The target is a DNA/RNA-binding protein Alba-like domain-containing protein from Mesangiospermae.

Target sequence: MEVITEGVNSLSIADSSPSNKKKNRIQVSNTKKPLFFYVNLAKRYMQQYNEVELSALGMAIATVVTIAEILKNNGLAVEKKIMTSTVDMREESGGRPVQKAKIEILLGKSEKFGELMAAAAAKDVLDNEEQS

Starting minibinder sequence: MSELEKRYYRAYKKILKEMKKNGASEEQLEKFTELVKKFAKSKAAETFAKVLEKFIENGIAEKFASIFN

In silico complex, binder last:
Amino acid sequence: MEVITEGVNSLSIADSSPSNKKKNRIQVSNTKKPLFFYVNLAKRYMQQYNEVELSALGMAIATVVTIAEILKNNGLAVEKKIMTSTVDMREESGGRPVQKAKIEILLGKSEKFGELMAAAAAKDVLDNEEQS
Amino acid sequence: MSELEKRYYRAYKKILKEMKKNGASEEQLEKFTELVKKFAKSKAAETFAKVLEKFIENGIAEKFASIFN
Repeated sequence: MEVITEGVNSLSIADSSPSNKKKNRIQVSNTKKPLFFYVNLAKRYMQQYNEVELSALGMAIATVVTIAEILKNNGLAVEKKIMTSTVDMREESGGRPVQKAKIEILLGKSEKFGELMAAAAAKDVLDNEEQS
Repeated sequence: MSELEKRYYRAYKKILKEMKKNGASEEQLEKFTELVKKFAKSKAAETFAKVLEKFIENGIAEKFASIFN
């Protein structure tokens, strides 16, 4: 049930957009957050929105590729689209604007997604009952 | 050699060439090659190949060096 809780959405995740324009988007930042954090968040977004978009700049691109592989290898996701672009970083100091590479990978629910997610939820319920 | 493997090496070589042409450091070139080798051995190779091809397709292959800054 913790996967369903909105507490994960209220953490200091990259929820910087004030307009909710990117509701199914996960911005993967540096390597300080564990891979499991992003994998679980992606599962939740696929459940809620049918698709999830993984976004990364610079070094985090390798992490996004790894997250996508985990979800596809587990049978949860299918790859829908890969997009690349550049992002201009604003600099008002003496530095020139810096362009960084950006990647976006769109993943959709697989045919087995509902089955696999239901099995995971059933396990959580059974574990709680056994504790009592 | 599989079709994916042929495309992977072609994409690698093209990006490497563009990085050199645009002044990427030896360290950046080495880190790129290391990353390519890591993914070539993994189940993520196909996904990473598509990423490389998208950079080439969009004409921003040289910007790949910025990943290693």

All structures and binding outcomes described here are computed, not measured.

The first design carries Thr47Lys and Val51Ala in the binder's third helix. Thr47 rests against target Val65 and hydrogen-bonds to Lys72, while Val51 contacts target Ile103. The modelled interaction becomes much weaker, so the starting sequence remains the current lead. The variant cannot be placed reliably, perhaps because lysine repels target Lys72 or alanine leaves a hydrophobic gap.

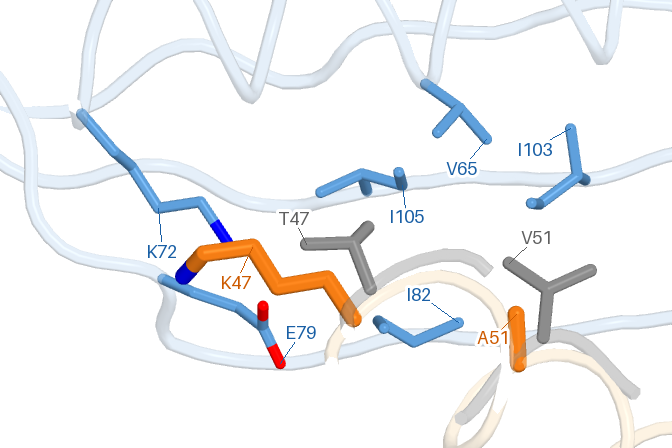
Thr47Lys and Val51Ala overlaid on the earlier pose, with old side chains gray, new ones orange, and target residues, including Val65, Lys72 and Ile103, blue. Here and below, any dashes link polar atoms that lie close in one sampled model; only those that persist from model to model count as bonds in the text.

Phe48Val and Phe55Tyr alter the same helix, where Phe48 meets target Val65 and Phe55 lies against target Thr84 and Ala101. The result is a far weaker modelled interaction, with no dependable binding geometry. Lost nonpolar bulk or a buried hydroxyl could be responsible.

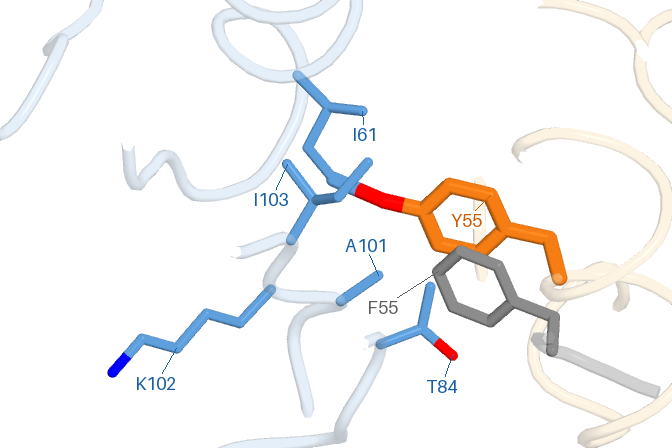
Phe55Tyr with target Ile61, Thr84 and Ala101.

Phe55Gln replaces that ring over target Thr84 and Ala101, while Lys63Leu, in helix 4, replaces a lysine that touches target Thr86 and hydrogen-bonds to Gln99. The modelled interaction weakens sharply. The binder's position is uncertain, but each mutation plausibly mismatches the polarity of its surroundings.

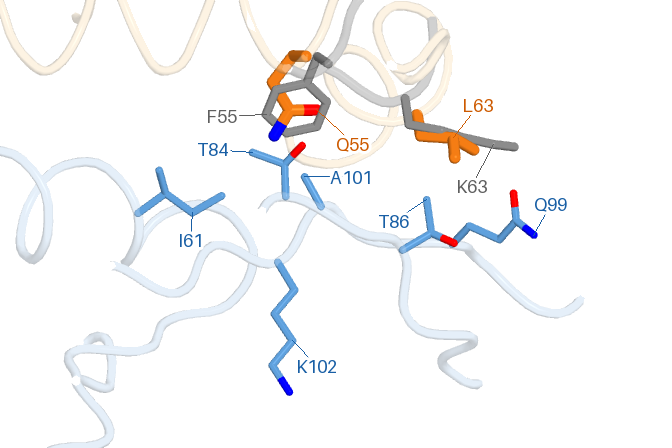
Phe55Gln and Lys63Leu with target Thr84, Thr86, Gln99 and Ala101.

Val36Ala changes a helix 2 residue with no persistent target contact, and Ile67Met changes a helix 4 residue touching target Gly58, Ile61 and Ala101. The modelled interaction gets stronger, and both mutations enter the current lead. Ala36 likewise makes no lasting contact, while Met67 keeps target Gly58 and Ile61 and exchanges Ala101 for Met59. Flexible, unbranched methionine may fit the start of this target helix better, although its effect is not isolated.

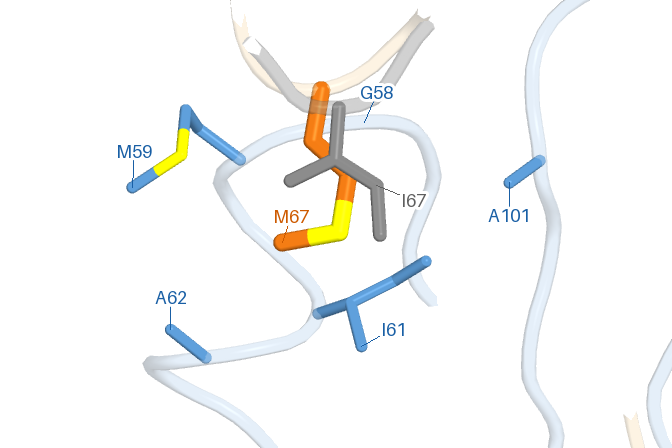
Ile67Met with target Gly58, Met59, Ile61 and Ala101.

Phe55Trp and Phe68Tyr modify two binder rings, the first against target Thr84 and Ala101, the second in the terminal loop against target Met59. Relative to the current lead, the modelled interaction is much weaker. No reliable arrangement emerges; tryptophan may be too large, or the tyrosine hydroxyl poorly accommodated.

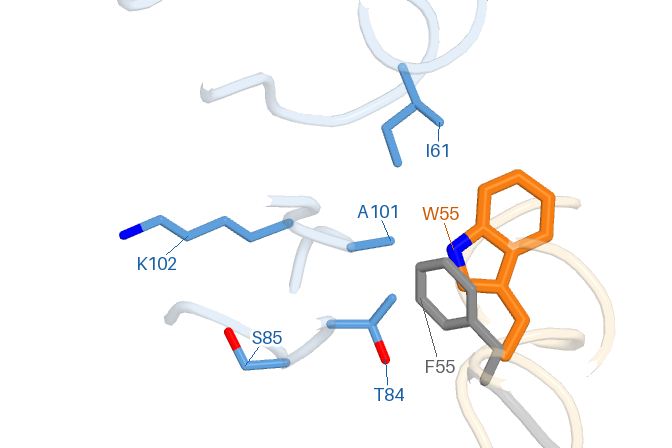
Phe55Trp with target Ile61, Thr84 and Ala101.

The next design combines Glu18Asp in helix 1 with Glu62Tyr and Lys63Ala in helix 4. Neither glutamate consistently reaches the target, whereas Lys63 contacts its Thr86 and Gln99. A stronger modelled interaction results, and all three mutations are carried forward. Tyr62 takes over the hydrogen bond to target Gln99, Ala63 settles against target Ala101, and Asp18 stays out of the interface. The small alanine may let the helix sit closer while its neighbor supplies the polar contact.

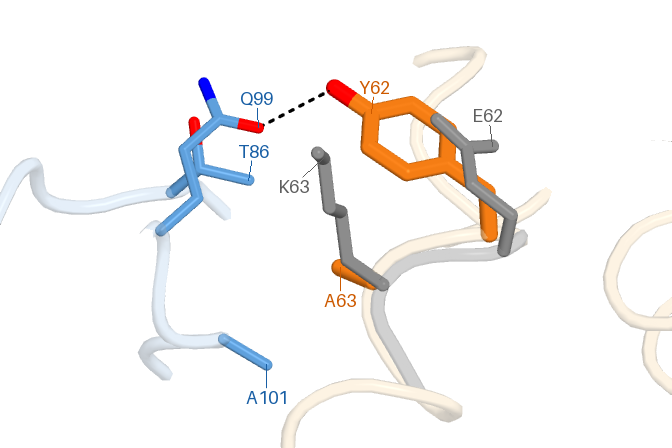
Lys63Ala and Glu62Tyr with target Thr86, Gln99 and Ala101.

Ala63Lys restores lysine where alanine touches target Ala101, and Met67Leu replaces the side chain spanning target Gly58, Met59 and Ile61. This pair greatly weakens the modelled interaction. Lys63 regains target Thr86 and Gln99, binder Tyr62 loses its hydrogen bond, and Leu67 reaches only target Gly58. Competition for Gln99 and leucine's shorter reach may both contribute.

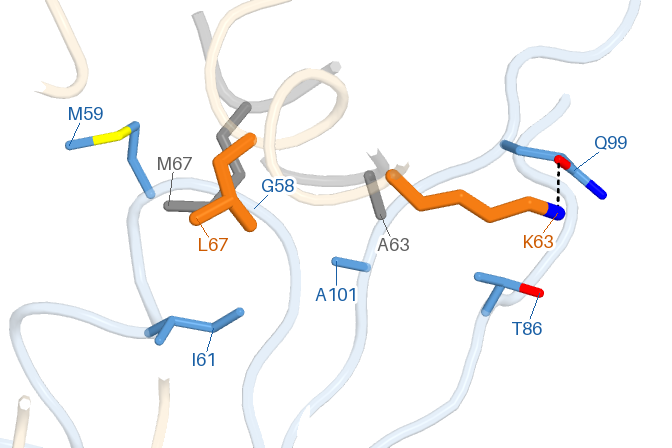
Met67Leu and Ala63Lys with target Gly58, Met59, Ile61, Thr86 and Gln99.

Lys43Glu, Ala44Ser and Lys50Arg affect helix 3 and the preceding loop. Lys43 and Ala44 lie against target Glu69; Lys50 forms a salt bridge with target Glu79, touches Ile82 and sits near the like-charged Lys72. The modelled interaction comes out far weaker. Glu43 hydrogen-bonds to target Asn73, while Ser44 and Arg50 largely preserve the old contacts. These contacts do not explain the loss, though Glu43 may be repelled by target Glu69.

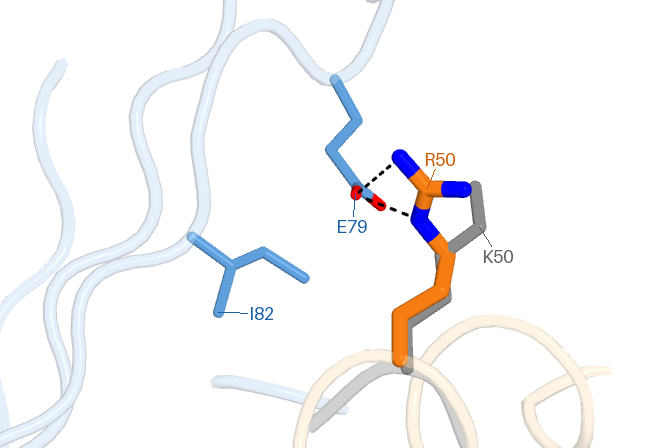
Lys50Arg with target Glu79 and Ile82.

Ile15Val in helix 1 and Phe64Met in helix 4 replace residues that make no sustained contact with the target. The modelled interaction strengthens, and this design becomes the current lead. Val15 stays out of the interface, Met64 only grazes target Ala101, and binder Lys50 loses its packing against target Glu79 while keeping the salt bridge. The contacts offer little explanation; altered packing within the binder is one possibility.

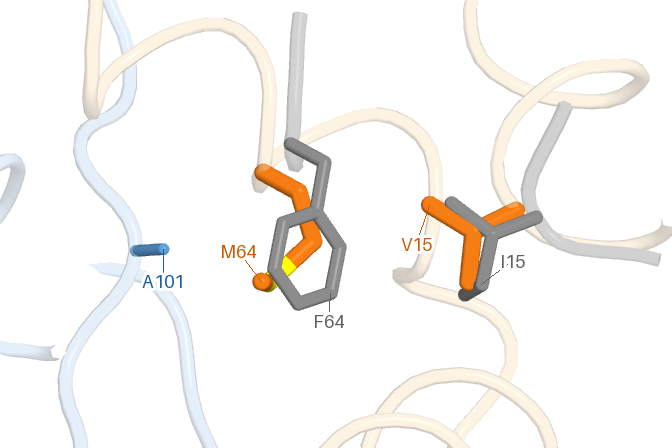
Phe64Met and Ile15Val with target Ala101.

Lys54Leu, Tyr62Asp and Met67Asp come together. Lys54 lies along target Ile82 and Thr84, with a backbone hydrogen bond to the latter, Tyr62 bonds to target Gln99, and Met67 now covers target Gly58, Met59, Ile61 and Ala62. The modelled interaction is much weaker. Leu54 keeps the packing, Asp62 disengages, and Asp67 hydrogen-bonds to the target Gly58 backbone and forms a salt bridge with Lys100. Other contacts shift, and binder Asn58 loses its bond to the target Thr84 backbone. The new polar contacts apparently cannot offset these losses and the reduced hydrophobic coverage.

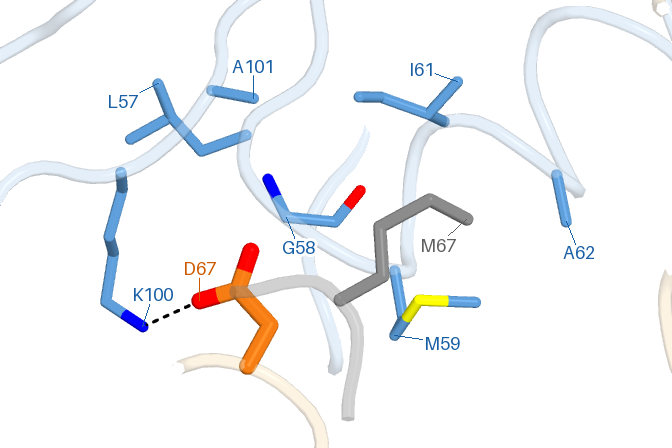
Met67Asp with target Gly58, Met59, Ile61, Ala62 and Lys100.

Lys43Ser shortens the loop residue resting on target Glu69, and Tyr62Leu replaces the partner of target Gln99. Together they make the modelled interaction far weaker. Ser43 hydrogen-bonds to target Glu69, but Leu62 finds no stable partner, Ser66 loses target Lys100 and Ala101, and Val51 loses target Ile82. Leucine's side chain cannot hydrogen-bond, which may loosen helix 4.

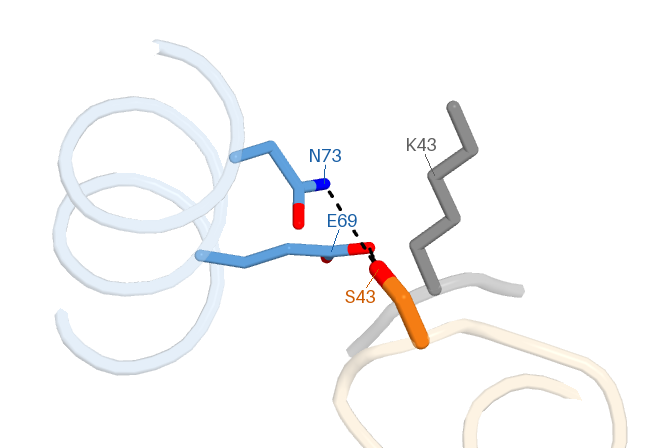
Lys43Ser with target Glu69 and Asn73.

Phe39Ala, Phe48Ile and Phe55Met replace binder rings that contact, respectively, target Ala62 and Val65, Val65 alone, and Thr84 and Ala101. The modelled interaction weakens greatly, and the binder has no well-defined placement. All the replacements are nonpolar, suggesting that size and shape matter beyond hydrophobicity.

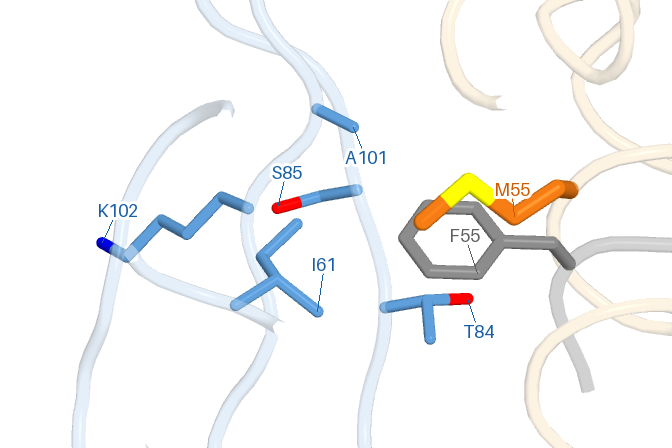
Phe55Met with target Ile61, Thr84 and Ala101.

Phe55Gln is next paired with Ser66Gln. Phe55 covers target Thr84 and Ala101, while Ser66 touches target Lys100 and hydrogen-bonds to the Ala101 backbone. A much weaker modelled interaction follows. The glutamines retain Thr84 and Lys100, respectively, but both lose Ala101. Binder Lys54 also loses its backbone bond, and Met67 leaves target Ile61. Glutamine may be too polar for the first site and too long for the second.

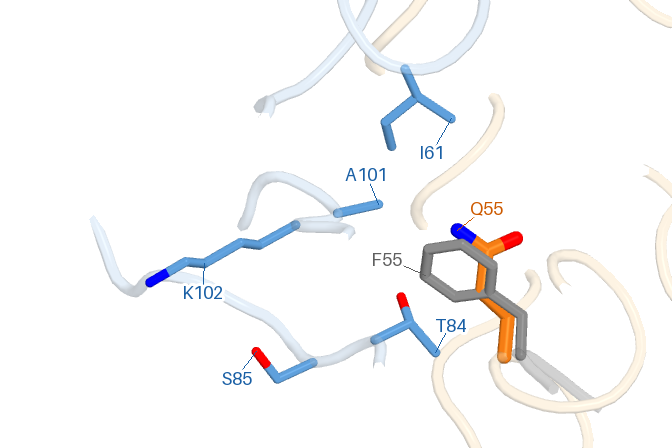
Phe55Gln with target Ile61, Thr84 and Ala101.

Another design joins Lys43Asn, Phe55Gln and Ile60Leu. Lys43 contacts target Glu69, Phe55 target Thr84 and Ala101, and Ile60 the target strand from Thr84 to Thr86. The modelled interaction becomes far weaker. Asn43 and Leu60 keep the same partners, and Gln55 hydrogen-bonds to target Thr84 and touches Ile103. However, binder Lys54 and Asn58 lose their backbone-mediated bonds with Thr84, suggesting a poorer fit along the strand.

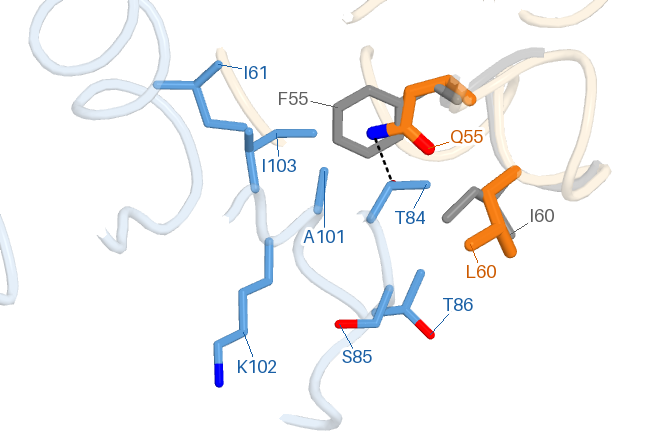
Phe55Gln and Ile60Leu with target Thr84, Ser85, Thr86 and Ile103.

Lys54Phe, Phe55Ile and Met67Val alter two binder neighbors facing target Ile82, Thr84 and Ala101, and the methionine over target Gly58, Met59, Ile61 and Ala62. The modelled interaction weakens sharply, leaving the new contacts uncertain. The β-branched isoleucine and valine may lack the necessary reach and suit helices less well.

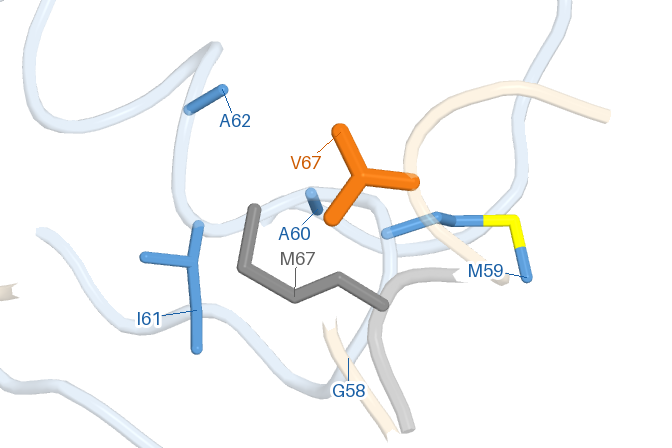
Met67Val with target Gly58, Met59, Ile61 and Ala62.

Asn58Gln, Ala63Glu and Ser66Arg each lengthen a binder side chain. Asn58 hydrogen-bonds to the side chain and backbone of target Thr84, Ala63 meets target Ala101, and Ser66 engages target Lys100 and Ala101. The modelled interaction gets much weaker. Only glancing target contacts remain at these positions: Gln58 with Thr84, Glu63 with Gln99 through Ala101, and Arg66 with Val98. Binder Lys54 also loses its backbone bond. The longer side chains probably hold the binder away from the strands.

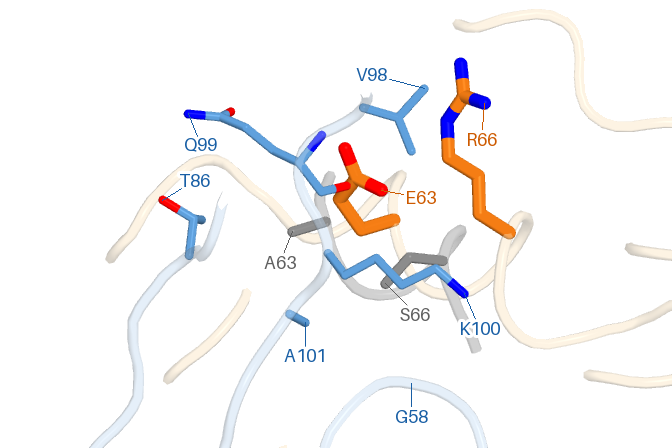
Ser66Arg and Ala63Glu with target Val98, Gln99, Lys100 and Ala101.

The best design overall carries Ile15Val, Glu18Asp, Val36Ala, Glu62Tyr, Lys63Ala, Phe64Met and Ile67Met. Its modelled interaction is far stronger than that of the starting binder, and its interface is predicted with confidence.

Final sequence: MSELEKRYYRAYKKVLKDMKKNGASEEQLEKFTELAKKFAKSKAAETFAKVLEKFIENGIAYAMASMFN

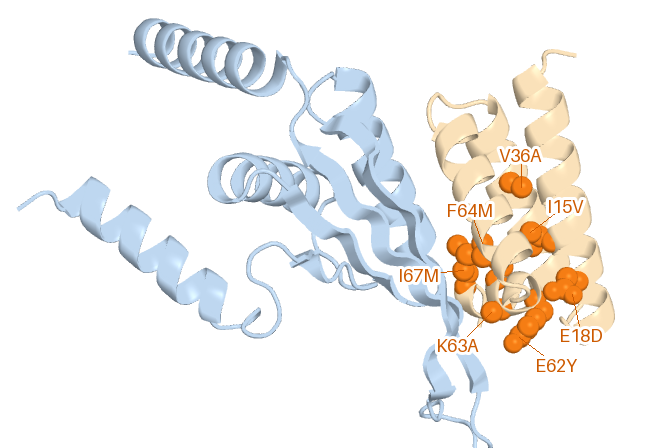
The final complex, with the target pale blue, the binder pale orange and side chains that differ from the start shown as orange spheres.

The predictions favor a binder that covers both the target's helix and its adjacent strands, although every preference is inferred from combined mutations. On the helix, binder Phe39, Thr47 and Phe48 surround target Val65, Thr47 also hydrogen-bonds to target Glu69 and Lys72, and a long, flexible, nonpolar Met67 covers the surface around target Met59 and Ile61. On the strands, binder Val51, Phe55 and Ile60 provide hydrophobic packing, with small Ala63 and Ser66 beside target Ala101. Polar links run from binder Lys50 to target Glu79, from Lys54 and Asn58 to target Thr84, and from Tyr62 to target Gln99. The predictions disfavor designs that replace binder Phe55, even with another aromatic residue, put a shorter side chain at 67, lose the Tyr62 hydrogen bond or enlarge positions 58, 63 and 66. They favor keeping close packing and hydrogen bonds to the target backbone over trading them for new side-chain polar contacts.